# A minibinder against the autoproteolytic subunit of DNA polymerase V

Target sequence: MSLSIYAINTENGIEIPFFDVGVAAGDPSYVSEYFPDTINLSHELVANPKATFCVRVSGQSMVGAGIDDGDLLIVDKELEAKEGQIILAVINGDYTVKRLIKKSDAYYLQPENPAFEPLRITTFMDFRIWGVVTGLIKKLK

Starting minibinder, 66 residues: HEEEEEEEEEELMARMVRAFLRYVRENRGKRIPPGHRAEIETPNGVPVPLEFRFNPTAAQLAAAAQ

Modelled complex:
Amino acid sequence: MSLSIYAINTENGIEIPFFDVGVAAGDPSYVSEYFPDTINLSHELVANPKATFCVRVSGQSMVGAGIDDGDLLIVDKELEAKEGQIILAVINGDYTVKRLIKKSDAYYLQPENPAFEPLRITTFMDFRIWGVVTGLIKKLK
Amino acid sequence: HEEEEEEEEEELMARMVRAFLRYVRENRGKRIPPGHRAEIETPNGVPVPLEFRFNPTAAQLAAAAQ
């Protein structure tokens, strides 16, 4: 199975890549409890629209972060991932969206659903970070 | 029918992403709410209410804790 990245046209003929991925989840508790009233929309959140692509969420793994099935994630592939950010990663050929957590010098992929377990990243995995999720778009009903 | 529906869905997603990126560009460097209500139209002119949500960085979380 292969996933194709399709760019969606934004401005001046630039397309934002789009593809459909399934995700697995984990424990979102500390993030949900500590969310400020406002955020500073820094230059780092969307530094380059040409480096941005879109991912449609499939499944329930991130519902504790307010990311539901059918939402669109905005991913910036040129941002360096930092601890605490939600990322799009590939592990052994499978795409996943998780929160990046650093513990005891090991990184974990933290799902945002209590029904799922965090994944410890080891040197035996084919692990790659494709980009940082900078936001999401919900179509309201 | 399926091909037309896929093209309409793709165009709708493009409009959603364009609206999001425009909001970010226009508000770069400002403090904004973590969620922002917006609205676009389908190609047929049907209004579609949206919510943009922004994922706070570790630096933003650390600053709020101080």

The target is the autoproteolytic subunit of translesion error-prone DNA polymerase V from Flavobacteriales, or possibly one domain of it. All structures and binding outcomes here are computed predictions, not laboratory measurements.

In the starting design, binder helix 1 lays M13, M16, V17 and F20 on a largely hydrophobic patch that includes target C54, L72, I74 and I137, while binder E9 forms a salt bridge with target R56. Binder strand 2 and the following loop pair, backbone to backbone, with the target from T134 to L140. An earlier binder loop runs along target I39 and L41, and helix 2 touches target Y34 and N40.

Each variant is built on the current lead, the best design so far, and compared with it. Substitution positions always refer to the binder.

## Helix 2 and the loops

Changing A to H at position 58 leaves predicted affinity about level. In helix 2, the alanine only grazes target E83, and the larger histidine finds no lasting partner. A salt bridge appears between binder R22 and target E11, but the starting design remains the current lead.

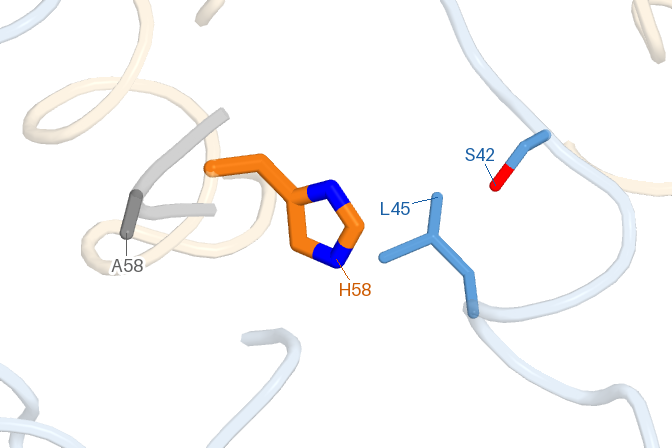
A to H at position 58, with the old binder laid onto the new pose, the old side chain gray, the new one orange and target S42 and L45 blue. These views use one predicted model apiece and draw its polar contacts as dashes; only those that persist from model to model count as bonds in the text.

With A to I at position 64, predicted affinity falls sharply. This helix 2 alanine rests against target Y34 and hydrogen-bonds to it through the backbone. A branched side chain may not fit there, although the variant cannot be placed reliably enough to tell. It is dropped.

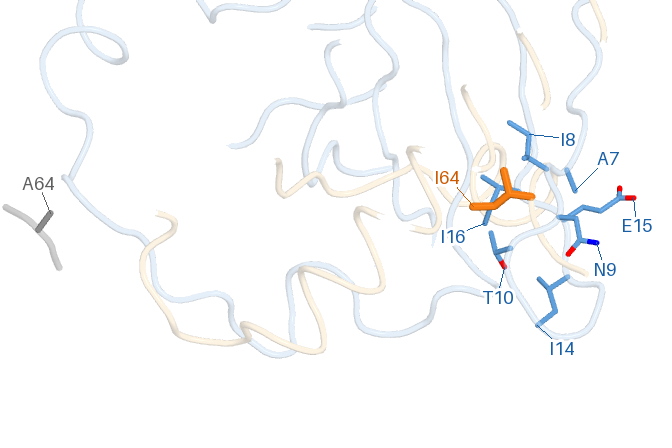
A to I at position 64, overlaid on the earlier pose, with target A7 to T10 and I14 to I16.

A variant combining K to N at position 30, R to F at position 53 and T to P at position 57 ranks far lower and is discarded. In the current lead, loop residue K30 pairs with the backbone of target L41, strand residue R53 with that of target L136, and T57 in helix 2 brushes target Q85. The variant has no dependable pose, and the loss cannot be assigned to one substitution.

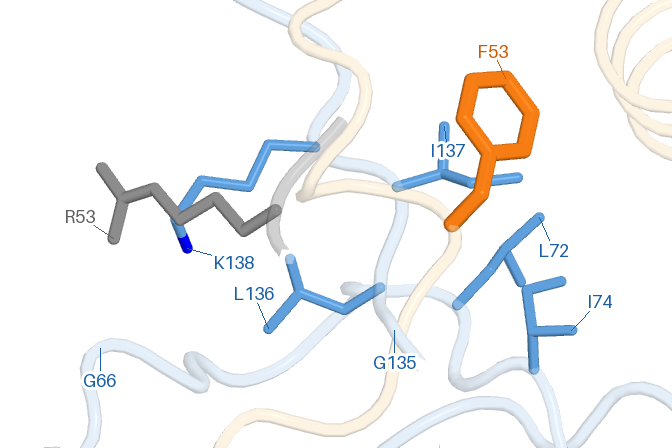
R to F at position 53, overlaid on the earlier pose, with target G66, L72, I74 and G135 to K138.

## The contact face of helix 1

Together, V to W at position 17 and P to H at position 34 decrease predicted affinity steeply. Binder V17 sits on target I16 and C54, and loop residue P34 on target F35 and D37. With both replaced, the binding geometry is uncertain. Tryptophan may crowd the helix face, or losing proline may loosen the loop. Neither is kept.

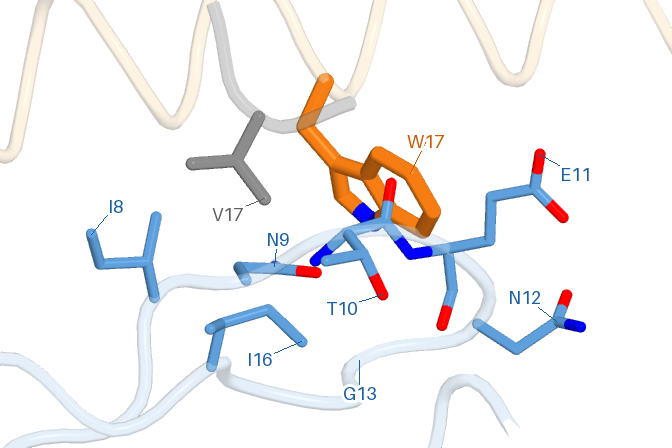
V to W at position 17, overlaid on the earlier pose, with target I8 to G13 and I16.

The pairing of M to Y at position 16 with L to T at position 21 underperforms heavily in silico and is set aside. Binder M16 lies against target L72 and I137, and binder L21 against target V46. A rigid ring and a small polar residue may suit these greasy surfaces poorly, but no trustworthy pose is available to check.

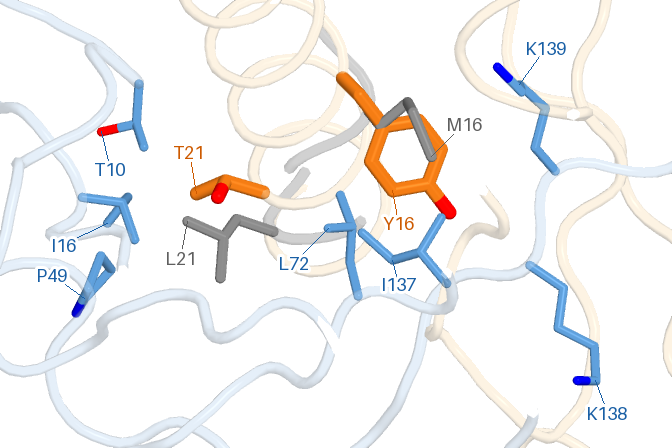
M to Y at position 16 and L to T at position 21, overlaid on the earlier pose, with target residues including P49, L72 and I137.

On its own, M to A at position 16 ranks lower. Alanine scarcely reaches target L72 and I137, and the binder shifts, bringing its V17 onto target I8. Methionine's long, flexible side chain probably fills space that a methyl group leaves empty, and it stays.

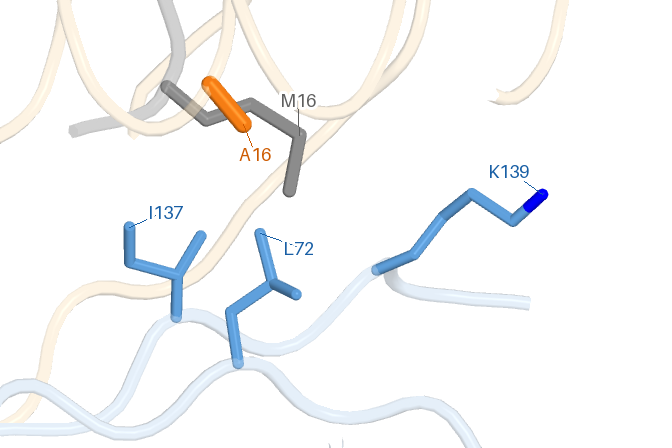
M to A at position 16, beside target L72, I137 and K139.

Predicted affinity rises with L to F at position 21 and T to E at position 57. Where leucine meets only target V46, phenylalanine spans target L41, L45, V46, T52 and I74. Binder E57 merely skims target K82 and Q85. The pose shifts, putting binder M13 on target I39 and binder N55 and A58 on target T134, while binder R53 stops packing against target K138. A broad ring filling a mostly hydrophobic pocket is the likelier cause, though neither substitution is tested alone. Both pass into the current lead.

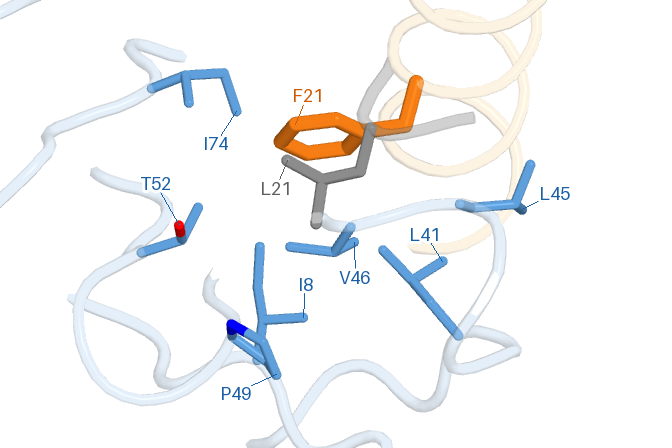
L to F at position 21, among target residues including L41, L45, V46, T52 and I74.

## The helix flanks and the strands

The next variant carries E to R at position 10, N to S at position 55 and L to R at position 61, and it ranks higher. In helix 1, R10 removes a negative charge from beside target D37. Loop residue S55 preserves asparagine's backbone hydrogen bond and packing with target T134. In helix 2, L61 has no stable partner by this stage, whereas R61 reaches target L79. Binder M13 leaves target I39. Relieved repulsion and the new packing could both contribute, and the current lead takes all three substitutions.

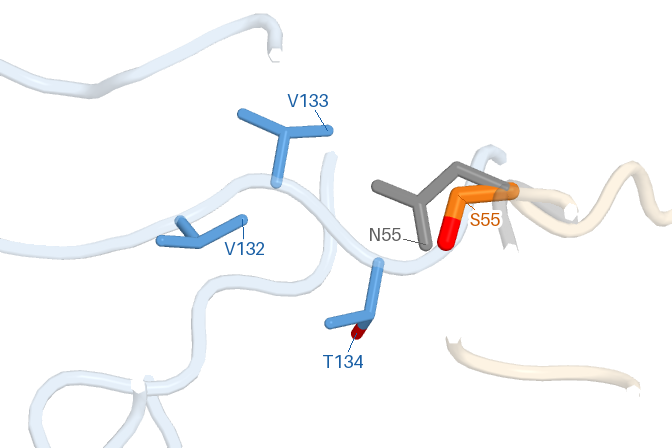
N to S at position 55, alongside target V132, V133 and T134.

Substituting A to V at position 14 makes little difference to predicted affinity. From helix 1, valine settles against target I39, which alanine hardly reaches. Binder M13 also regains that residue, and binder R10 hydrogen-bonds to the backbone of target T38. The added contacts do not explain the flat result, and A14 is retained.

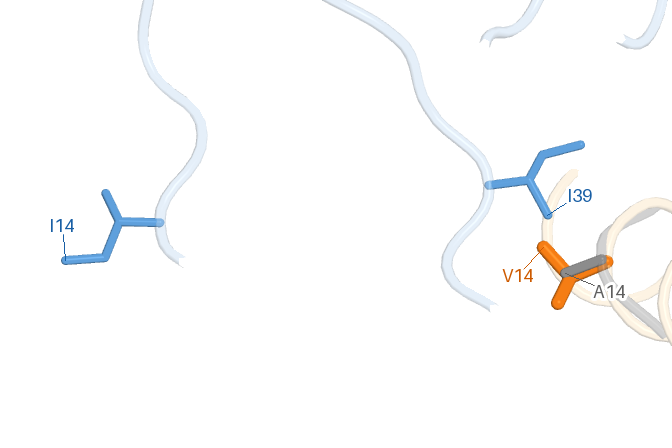
A to V at position 14, near target I14 and I39.

The ranking holds about steady with E to A at position 8, F to Y at position 20 and L to I at position 50. Position 8 makes no lasting contact either way. Binder Y20 keeps target I74 and I137 but loses G135, and in strand 2, I50 only brushes target K139, on which leucine rests. Binder M13 gains target R56, while binder R53 loses a hydrogen bond to the backbone of target G66. These changes seem tolerated together, but none is adopted.

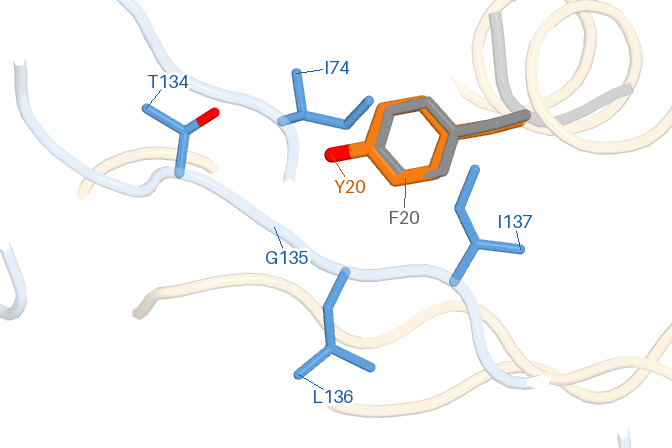
F to Y at position 20, with target I74 and T134 to I137.

With E to V at position 39, the design ranks about the same. Neither side chain engages the target from this spot in strand 1, which probably explains the indifference. The current lead stands.

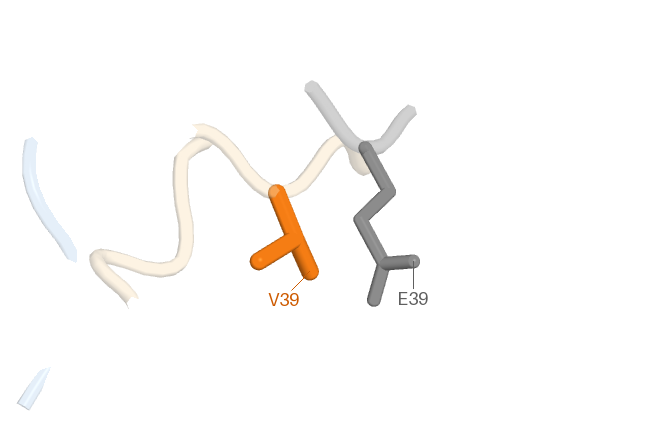
E to V at position 39, with no target residue close enough to draw.

Predicted affinity falls a long way when A to S at position 14 accompanies V to K at position 17. In the current lead, these helix 1 residues lightly touch a nonpolar surface, A14 at target I39 and V17 at target I8, L41, C54, L72 and I137. Burying a lysine charge there is a plausible cost, but the variant has no reliable placement and serine may contribute. Both are rejected.

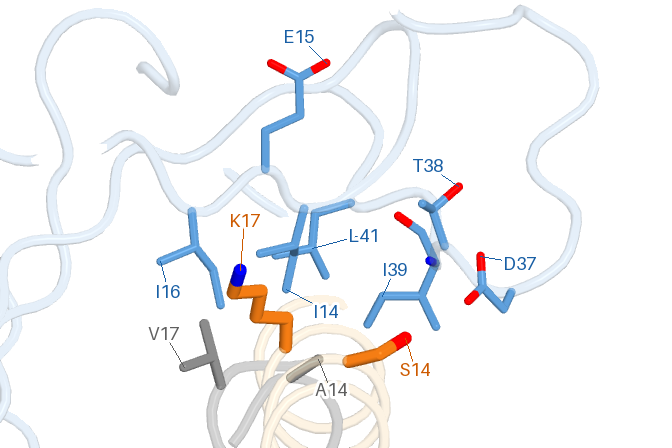
A to S at position 14 and V to K at position 17, overlaid on the earlier pose, with target residues including I16, I39 and L41.

Changing Q to E at position 60 leaves predicted affinity essentially unchanged. This helix 2 glutamine no longer has its starting hydrogen bond to target N40, and glutamate finds no partner either. The substitution is not kept.

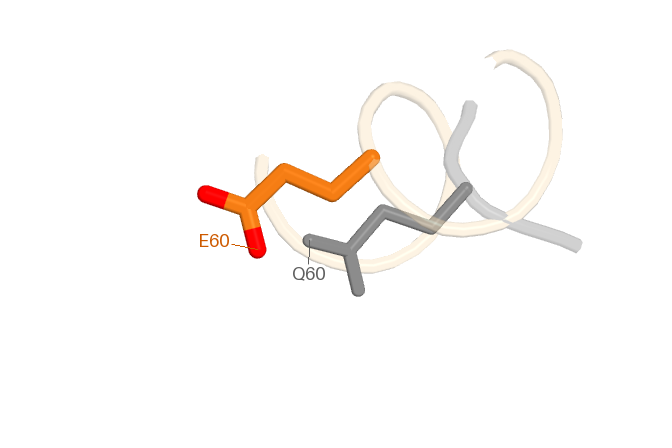
Q to E at position 60, with no target residue within drawing distance.

A variant with E to K at position 7, E to Q at position 9 and F to V at position 52 underperforms by a wide margin in silico. Position 7 stays free of the target, but Q9 loses the salt bridge to target R56. In strand 2, F52 presses on target I137, whereas the smaller valine just grazes target L136. Binder R53 loses both its bond to target G66 and its closeness to target K138, and binder R61 gains a salt bridge with target D76. Lost packing and lost charge pairing are both candidate causes. The current lead is unchanged.

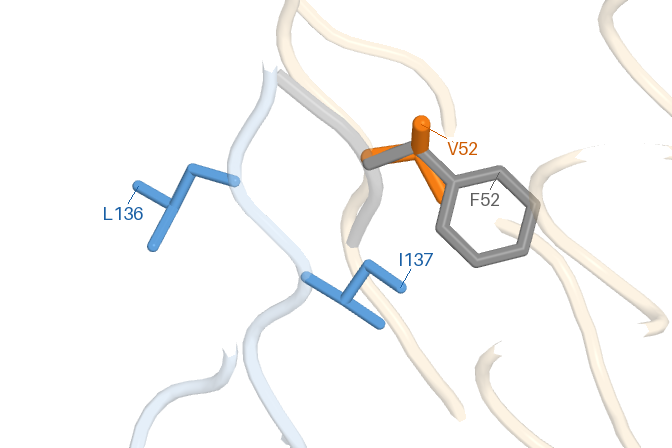
F to V at position 52, beside target L136 and I137.

## Helix 2 and the polar rim

With A to L at position 58, predicted affinity increases. Both residues lie against target T134, and binder R61 now forms a salt bridge with target D76. Leucine may fill the space more fully and seat helix 2 in a way that favors this pair. The earlier histidine brings no gain here, though in a different pose, so size alone may not suffice. This variant becomes the current lead.

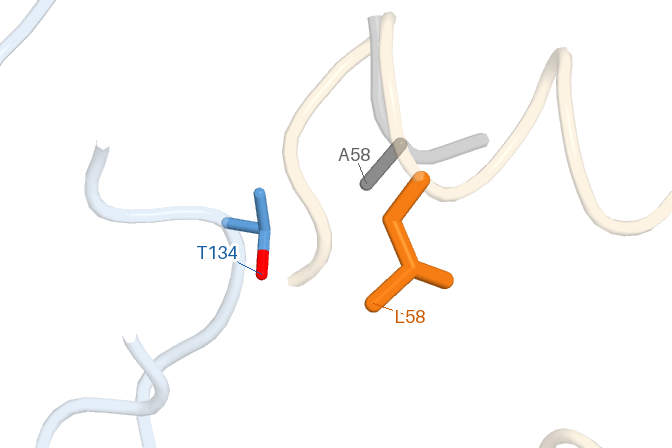
A to L at position 58, next to target T134.

Combining R to E at position 53 with R to L at position 61 decreases predicted affinity. Binder E53 keeps the pairing and packing with target L136 and ends the like-charge encounter with target K138, but loses the hydrogen bond to target G66. Binder L61 gives up the salt bridge to target D76. These losses appear to outweigh the charge relief and a new contact between binder V17 and target C54. Both arginines stay.

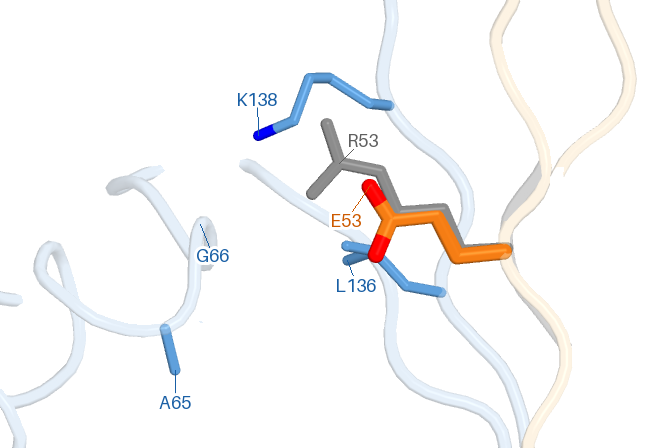
R to E at position 53, with target A65, G66, L136 and K138.

The design ranks lower with E to L at position 11, A to L at position 14 and E to K at position 57. Position 11 has no regular partner, and L14, like alanine, only skims target I39. Binder K57 loses the hydrogen bond that glutamate now makes to target Q85, and binder R18 loses one to the backbone of target N40. Those missing bonds may explain the decline, and nothing is carried forward.

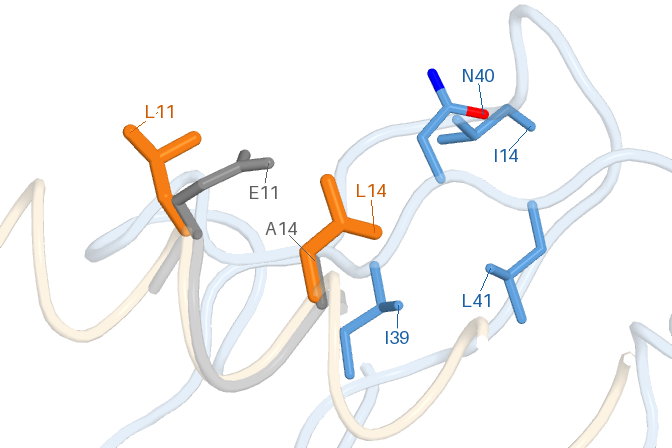
E to L at position 11 and A to L at position 14, near target I14, I39, N40 and L41.

Predicted affinity barely moves with E to Q at position 9 and L to D at position 12. In helix 1, Q9 trades the salt bridge with target R56 for a hydrogen bond, and position 12 stays at the fringe of target K139. Neither is adopted. The charge at position 9 thus looks dispensable here, which points tentatively to position 52 in the earlier variant containing Q9.

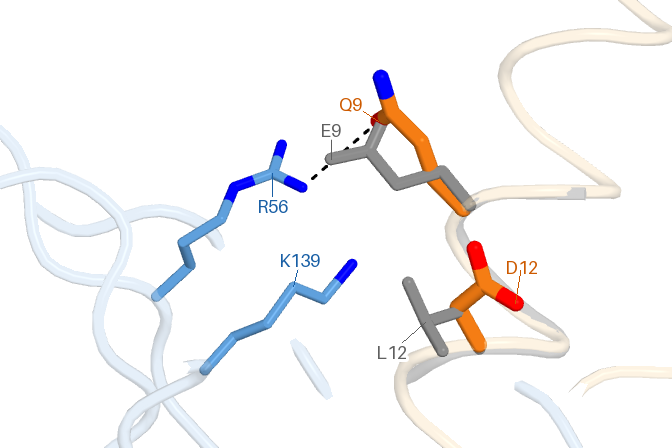
E to Q at position 9 and L to D at position 12, with the old binder laid onto the new pose near target R56 and K139.

A variant with E to V at position 39, P to E at position 56 and Q to E at position 60 ranks about level with the current lead, which stays. None of these strand 1 and helix 2 positions holds a target contact before or after. Binder E57 exchanges its hydrogen bond to target Q85 for packing against target L79, apparently at little net cost.

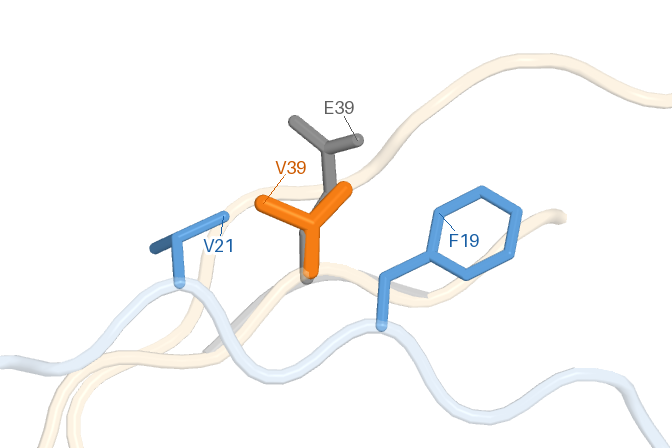
E to V at position 39, with the old binder laid onto the new pose and target F19 and V21 drawn.

## The interface as a whole

The best design overall is the one completed by A to L at position 58: HEEEEEEEERELMARMVRAFFRYVRENRGKRIPPGHRAEIETPNGVPVPLEFRFSPELAQRAAAAQ

It differs from the start in having R10, F21, S55, E57, L58 and R61. It ranks far higher than the starting design, and its interface is predicted with confidence.

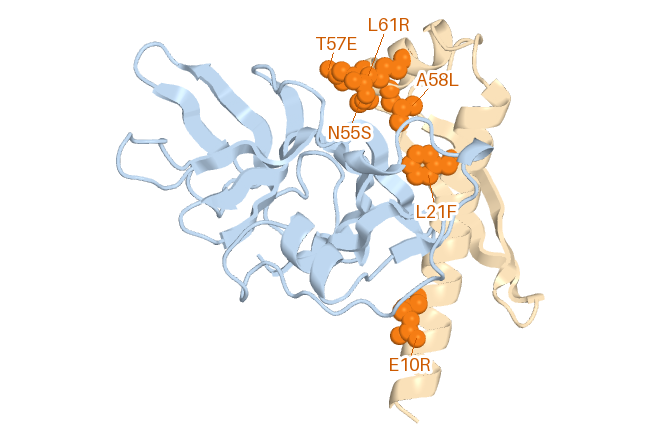
The whole final complex, with the target pale blue, the binder pale orange and side chains that differ from the start as orange spheres.

The predictions favor a hydrophobic core beside a paired strand. On helix 1, that means a long, flexible residue at position 16 for target L72 and I137, a compact nonpolar one at 17, and aromatic rings at 20 and 21, the latter reaching target L41, L45, V46, T52 and I74. Binder positions 49, 51, 53 and 55 hydrogen-bond along the target backbone from L140 to T134, with a large nonpolar side chain at 52 covering target I137 and leucine at 58 against target T134.

At the rim, they favor a polar partner for target R56 at position 9, arginine at 53 and 61 for target G66 and D76, glutamate at 57 near target Q85, and no negative charge at 10, although this evidence comes from combined substitutions. They disfavor shrinking position 16 or placing isoleucine at 64. With less certainty, they also disfavor tryptophan or lysine at 17 and a small residue at 52.